# Mutating a minibinder against a UPF0033 protein

The starting design was a helical minibinder of 74 residues, set against a UPF0033 domain-containing protein from Gammaproteobacteria. None of these binders was made or assayed, so every structure and outcome is a prediction.

Target sequence: MKDKSLKIDVRKLPCPLPLLKMKQALNKAEEGDKIVVLATDPASQRDFRSFITQTNHLLTVKKVGNEFHFTVIKQS

Starting design: QNSEEEKEKLFREFFVKVLTKMDDPDEAAEIIKEYAKKLGGGKFFKEFIKELKEYFKEAGLEEEFEKILKKVEA

Predicted complex (target, then binder):
Amino acid sequence: MKDKSLKIDVRKLPCPLPLLKMKQALNKAEEGDKIVVLATDPASQRDFRSFITQTNHLLTVKKVGNEFHFTVIKQS
Amino acid sequence: QNSEEEKEKLFREFFVKVLTKMDDPDEAAEIIKEYAKKLGGGKFFKEFIKELKEYFKEAGLEEEFEKILKKVEA
């Protein structure tokens, strides 16, 4: 099984565009793939948590300066 | 209250709801039908759908959205 990582830069995009881009990436991803999303809109944290809690995917969040770095692991 | 501001807020709610449920086309289609009824199926609803199509096209989700729209029309 290949370990694959993708980085998505959605800094300076307003809600709900960061969620749209993450959904796009998840659709293309395979089970176990890692998606790193860079965002600055504070609403992204709420939107991502709300979306991911309805799925089996794993979400972690790290605040780096004024940015949010989301890591999503696709699970079936 | 500014009616233009209210329309933008309503569109964002619509957008988030459809996006969140896209993986279940039947459920997403029901959300669209609810908003069609709420907006009277007229000019504003058609503008909402047109705007949403453009966002999904840019994001590469056009085919998924078209599947949902076919369920709305069926």

From binder helix 1, F15 lay against target P16 and L20, L19 met target L19, L20 and K23, and K21 hydrogen-bonded to target Q54. In the following loop, D23 formed a salt bridge with target K23. From helix 3, Y55 touched target L17, while F56 and A59 covered target L20 and the A59 backbone hydrogen-bonded to target Q24. Residues below are the binder's unless marked as the target's.

## Helix 1 and the helix 4 edge

Round 1 tried F15→D/D23→K/L61→Q, replacing the ring over target P16 and L20, the partner of target K23, and a helix 4 leucine that grazed the surface. The variant was a poorer predicted binder and had no reliable placement. Charge on a nonpolar patch and a lysine facing another lysine were both plausible costs.

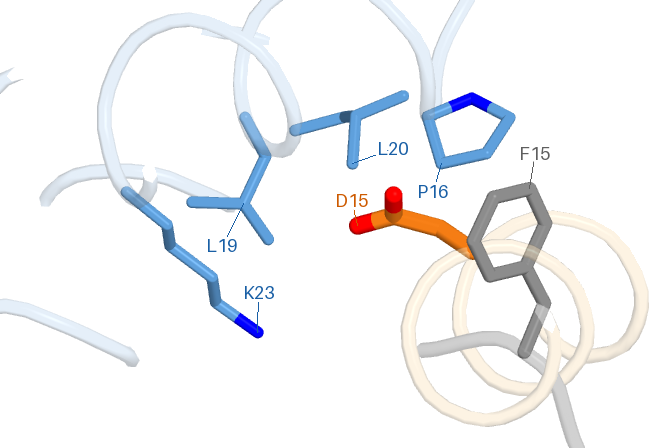
F15→D near target P16, L19, L20 and K23, with the old side chain gray, the new one orange and target residues blue. The close-ups each come from a single predicted structure, whose polar contacts are dashed; the text counts only contacts that most of the models share.

In round 2, K21→R/G60→L/E64→F changed the hydrogen-bond partner of target Q54 and two residues that skimmed target Q24 and N27, respectively. The set was predicted to be harmful. No dependable pose emerged to explain why, though the loop may have needed glycine's backbone freedom.

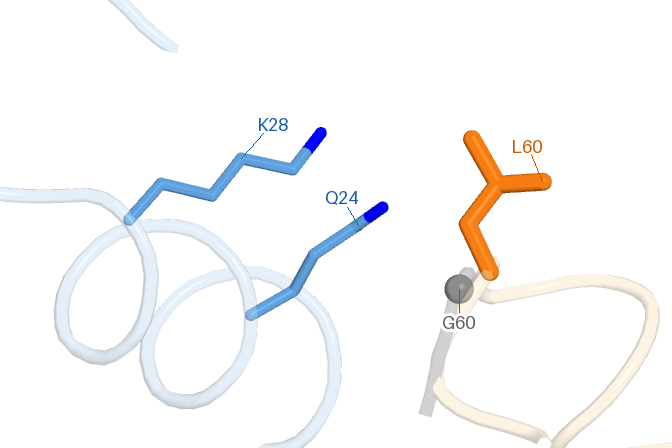
G60→L, overlaid on the earlier pose, beside target Q24 and K28.

Round 3 combined L19→Y/D23→T/E64→Q. L19 had rested on target L19, L20 and K23, D23 had paired with that lysine, and E64 had brushed target N27. These mutations were expected to hurt, and the docking became uncertain. Threonine could not keep the salt bridge, and tyrosine may have been too bulky.

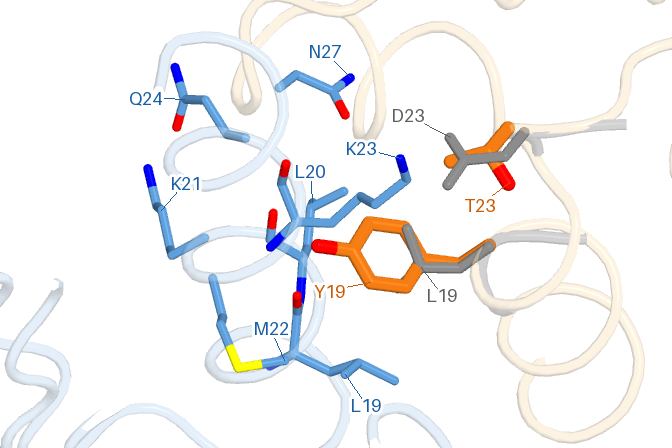
L19→Y and D23→T on the earlier pose, near target L19, L20, K23 and N27.

Round 4 made E8→R/L19→A/T20→V, all in helix 1. E8 had no lasting contact, L19 lay on target L19, L20 and K23, and T20 only just reached target F51 and Q54. The result was a far better predicted binder and became the working design.

A19 and V20 both met target F51, V20 also lay against target Q54, and R8 stayed free. Nearby, V16 gained target S50 and F51, and F15 gained target L19. A smaller residue at 19 and a nonpolar one at 20 probably let the helix settle against the target's aromatic ring, although neither mutation was isolated.

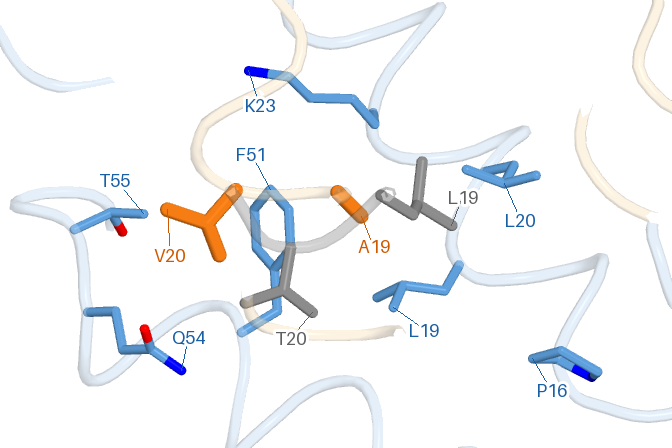
L19→A and T20→V with target L19, L20, K23, F51 and Q54.

## Helices 1 and 3 across the nonpolar patch

Round 5 tried F15→Y/V16→Q/V20→L/E58→I. F15 had covered target P16, L19 and L20, V16 and V20 had shared target F51, and E58 in helix 3 had touched target L17. The combination was predicted to be harmful.

Y15 kept only target P16, and Q16 moved to target C15 and D47, hydrogen-bonding to the latter. L20 met target L19, S50 and F51, I58 stayed on target L17, and A19 traded target F51 for target L20 and K23. Larger or more polar side chains seemed to have displaced helix 1.

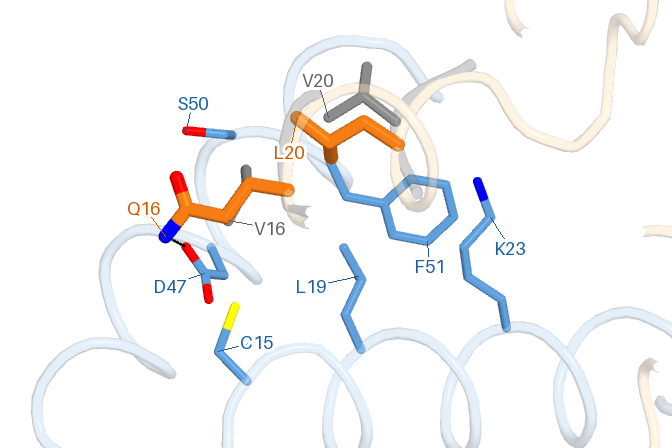
V20→L and V16→Q, with the old binder overlaid on the new pose, near target C15, D47, S50 and F51.

Round 6 introduced Q1→S/V16→I/E58→M. Q1 had no steady partner, V16 lay on target L19, S50 and F51, and E58 on target L17. This was a better predicted binder, and all three mutations were carried forward. I16 and M58 kept those partners, S1 remained free, and D23 picked up target N27. Extra nonpolar surface may have filled the existing contacts more fully.

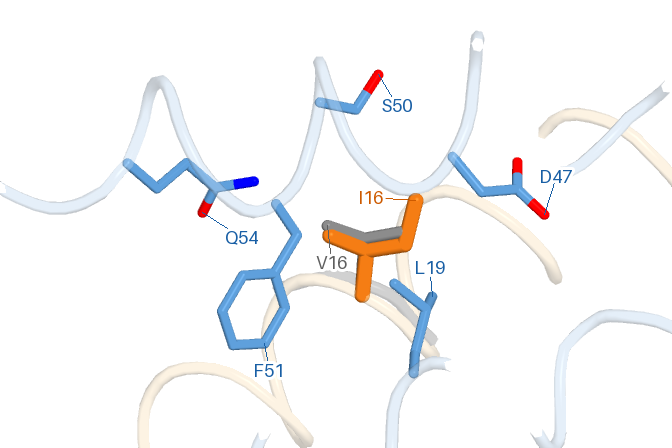
V16→I among target L19, D47, S50, F51 and Q54.

In round 7, F15→D/D23→E/Y55→K replaced two rings that now shared target P16, along with the aspartate at target K23 and N27. The changes were expected to hurt. D15 retained only target P16, E23 preserved the salt bridge, and K55 met target P16 and L17 while hydrogen-bonding to the target C15 backbone. I16 lost target S50 and F51, which perhaps outweighed the new contacts.

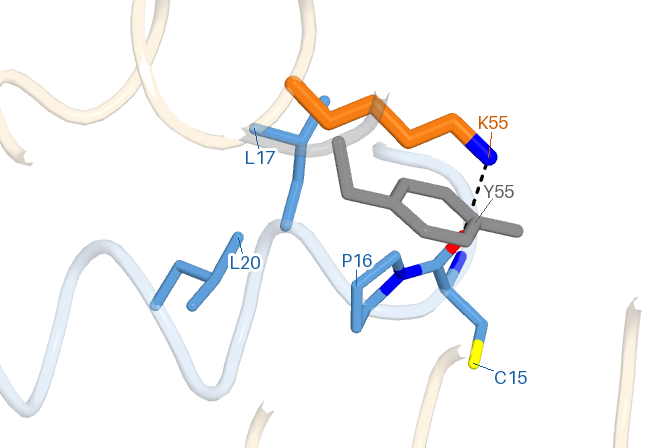
Y55→K beside target C15, P16, L17 and L20.

Round 8 tested F15→L/M22→R/F56→S. Both phenylalanines had pressed on target L20, and M22, late in helix 1, on target K23. A far poorer predicted binder resulted, with no settled position. Serine probably uncovered the target leucine, while arginine may have been repelled by the lysine.

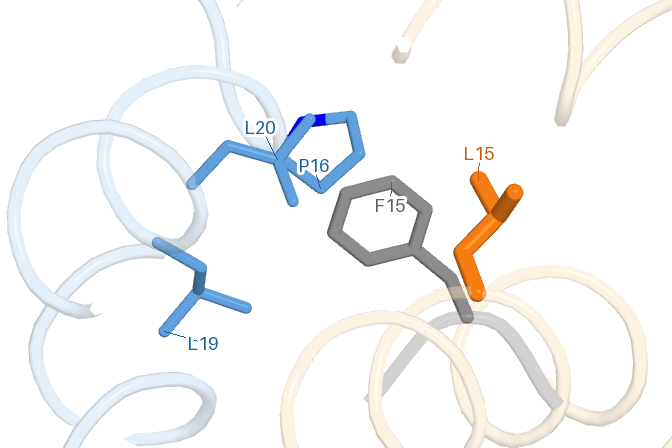
F15→L on the earlier pose, with target P16, L19 and L20.

Round 9 made F15→Y/A19→D/D23→S/Y55→F, altering both rings on target P16, the alanine on target F51 and the bridge to target K23. It was predicted to be very harmful, and the complex could not be modelled with confidence. Burying aspartate against a phenyl ring was a likely penalty, as was losing the charge pair.

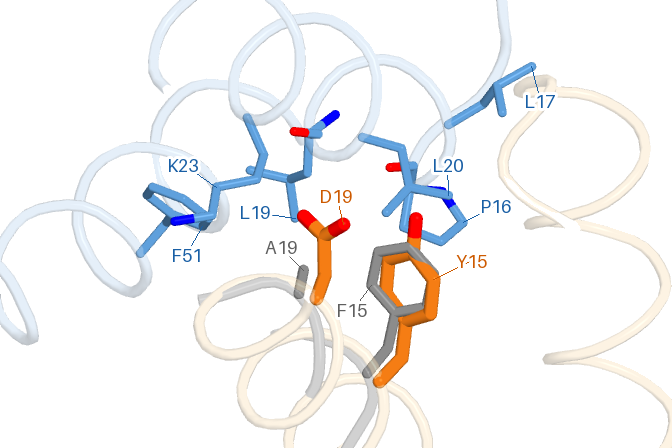
F15→Y and A19→D on the earlier pose, near target P16, L19, L20 and F51.

## The periphery and the central contacts

Round 10 changed only K67→R, at a helix 4 position with no regular target contact. The swap was predicted to be harmless but brought no gain, and it was not kept. Arginine likewise stayed clear of the target and preserved the charge, which probably explained the neutral result.

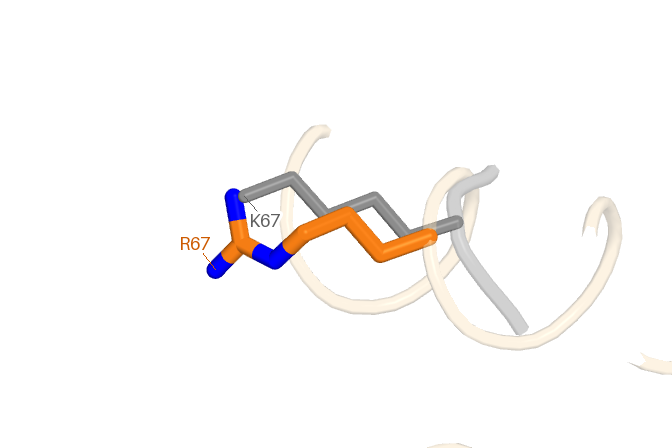
K67→R, with no target residue near enough to draw.

Round 11 tried F15→L/A19→T/M22→V/A59→I. F15 and A59 had shared target L20, A19 had met target F51, and M22 had touched target K23. The set was expected to hurt badly and gave no trustworthy pose. Branched side chains at two alanine sites may have held the helices away from the surface.

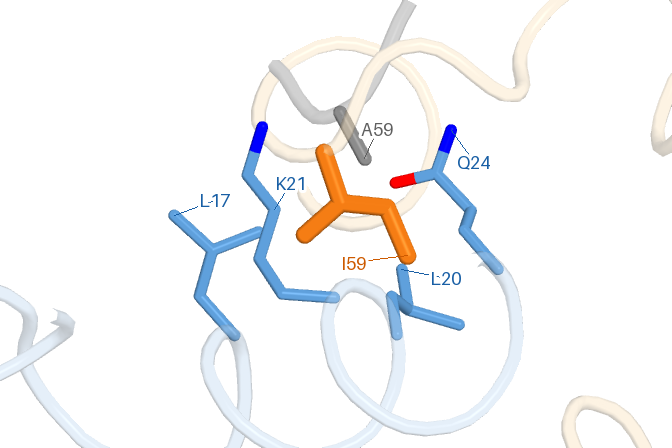
A59→I on the earlier pose, beside target L17, L20, K21 and Q24.

In round 12, R12→N/K17→Y/V20→I changed helix 1. R12 had formed a salt bridge with target D47 while lying near the like-charged target R46. K17 had grazed target Q54, and V20 had rested on target F51 and Q54. This was a far poorer predicted binder, with uncertain placement. Losing the bridge or crowding position 20 could each have contributed.

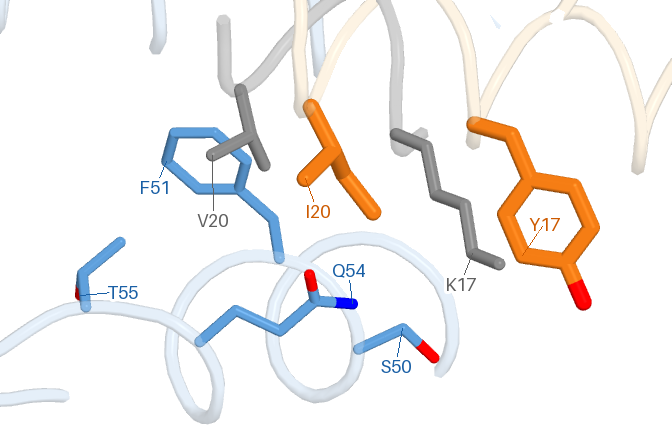
V20→I and K17→Y near target S50, F51, Q54 and T55.

Round 13 combined A19→I/F56→K/A59→S/L61→Q. A19 had touched target F51, F56 and A59 target L20, and L61 target Q24. Together they were predicted to be very harmful, leaving no credible docking. The cover over target L20 would have turned polar, and isoleucine may have restored unwanted bulk at 19.

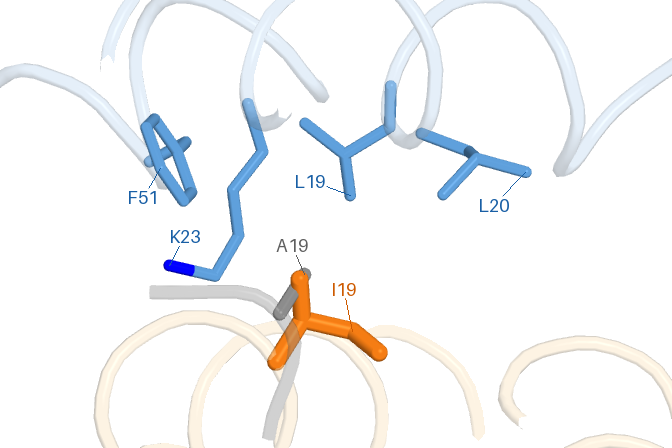
A19→I among target L19, L20, K23 and F51.

## Around target P16

Round 14 made F15→V/K17→D/V18→L/Y55→D. F15 had spanned target P16, L19 and L20, K17 had skimmed target Q54, V18 had no stable contact, and Y55 had leaned on target P16. The set was expected to help and entered the working design.

V15 held target P16 and L20, D55 still touched target P16, and neither D17 nor L18 engaged the target. A59 gained target K21, while D23 left target N27 and V20 lost a backbone hydrogen bond to target K23. These contacts did not clearly explain the gain, but neither aromatic ring appeared essential.

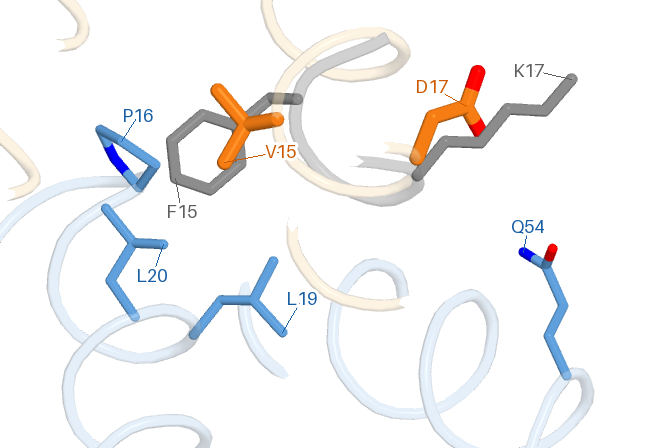
F15→V and K17→D with target P16, L19, L20 and Q54.

Round 15 tested R12→L/M22→F/F56→V/E64→K. R12 had lain on target C15 near target R46, M22 on target K23 and F56 on target L20, with E64 just reaching target N27. The variant was a far poorer predicted binder whose position stayed unresolved. Any relief of repulsion between the arginines was apparently outweighed, perhaps by valine's shorter reach at 56.

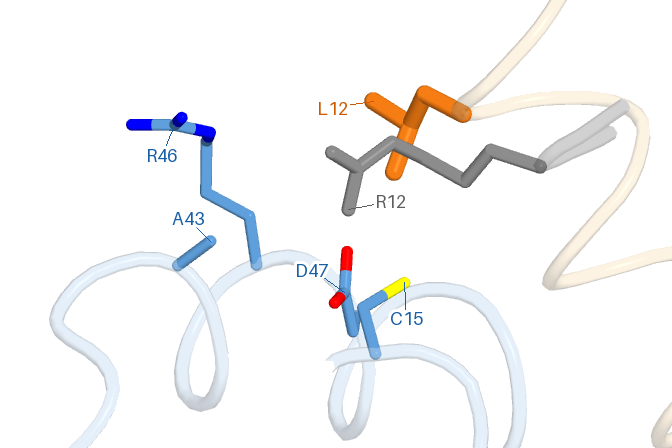
R12→L near target C15, A43, R46 and D47.

In round 16, V15→Y/I16→S/D23→S/A59→H replaced the valine on target P16 and L20, the isoleucine on target D47, S50 and F51, the partner of target K23, and the alanine on target L20 and K21. It was expected to hurt greatly. Without a reliable model, lost contacts at the serines and crowding by the rings remained only likely causes.

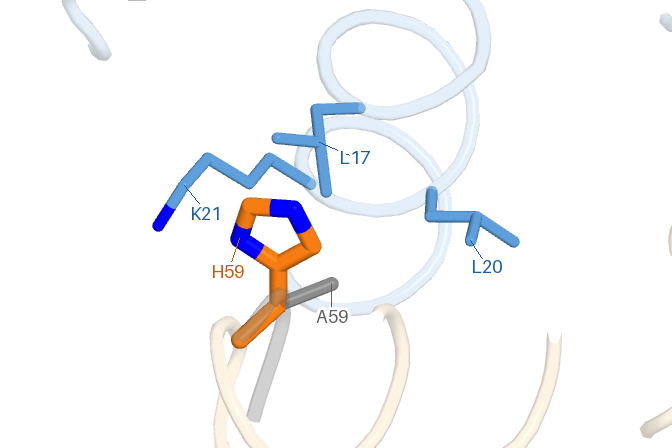
A59→H on the earlier pose, beside target L17, L20 and K21.

Round 17 made the single mutation V15→M, where valine had touched target P16 and L20. It was predicted to be helpful and was kept. Methionine held the same partners, while F11 gained target C15, A19 gained target L19, and R12 moved clear of target R46. Here the credit belonged to one side chain, whose length and flexibility probably let helix 1 sit more comfortably.

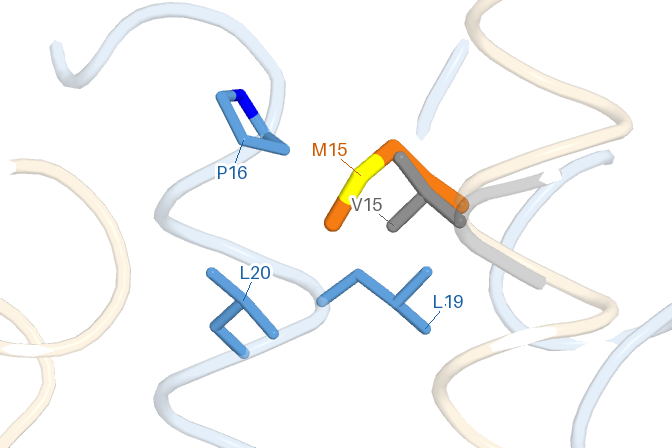
V15→M with target P16, L19 and L20.

## Where helix 3 meets helix 4

Round 18 tried V20→A/F56→Y/A59→G/L61→Y. V20 had met target F51 and Q54. The other three had surrounded target L20, with A59 also on target K21 and L61 on target Q24. The outcome was a far poorer predicted binder.

A20 and Y56 kept their partners, and Y61 added hydrogen bonds to target N27 and the target Q24 backbone. However, G59 scarcely reached the surface, and although helix 1 made some new contacts, F11 lost target C15 and P16 and M15 lost target L20. The added hydrogen bonds apparently could not repay the disturbed packing.

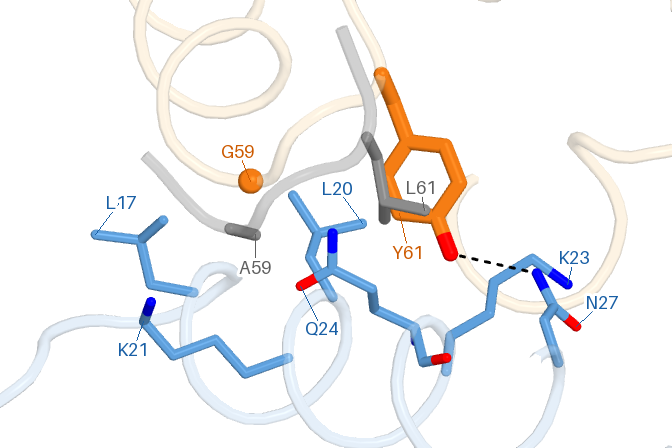
L61→Y and A59→G near target L17, L20, K21, Q24 and N27.

## The whole interface

The best design was the one from round 17, a far better predicted binder than the start, with a confidently modelled interface. It carried Q1→S/E8→R/F15→M/V16→I/K17→D/V18→L/L19→A/T20→V/Y55→D/E58→M.

Final design: SNSEEEKRKLFREFMIDLAVKMDDPDEAAEIIKEYAKKLGGGKFFKEFIKELKEDFKMAGLEEEFEKILKKVEA

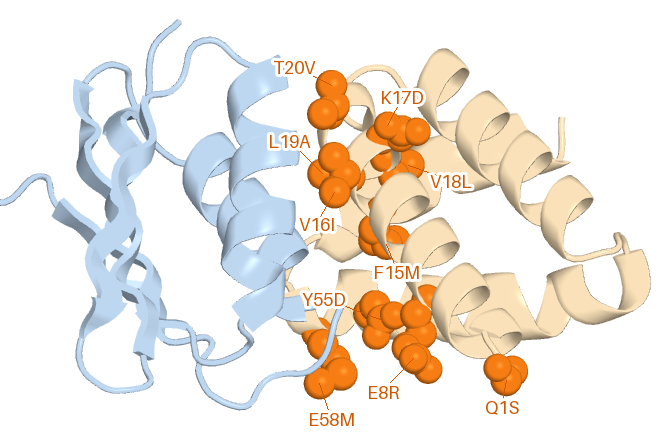
The final complex, with the target pale blue, the binder pale orange and side chains that differ from the start as orange spheres.

The predictions favored a closely fitted nonpolar face on helix 1: F11 on target C15 and P16, M15 on target P16 and L20, and I16, A19 and V20 around target F51. Methionine over valine at 15 was the only gain isolated to one mutation. Aspartate, tyrosine and even leucine there appeared only in poorer combinations, as did polar residues at 16, larger replacements for A19, and both larger and smaller replacements for V20.

Across the interface, the predictions favored F56, a small A59 and L61 enclosing target L20, with M58 on target L17. At the rim, they favored M22 alongside target K23 and complementary charges, with R12 facing target D41 and D47 and D23 facing target K23. Position 55 accepted aspartate in place of a ring.

Since most mutations came in groups, these preferences were largely inferred. They argued against putting charge in the nonpolar center, enlarging the alanines at 19 and 59, removing the salt bridges, or trading close packing for extra hydrogen bonds.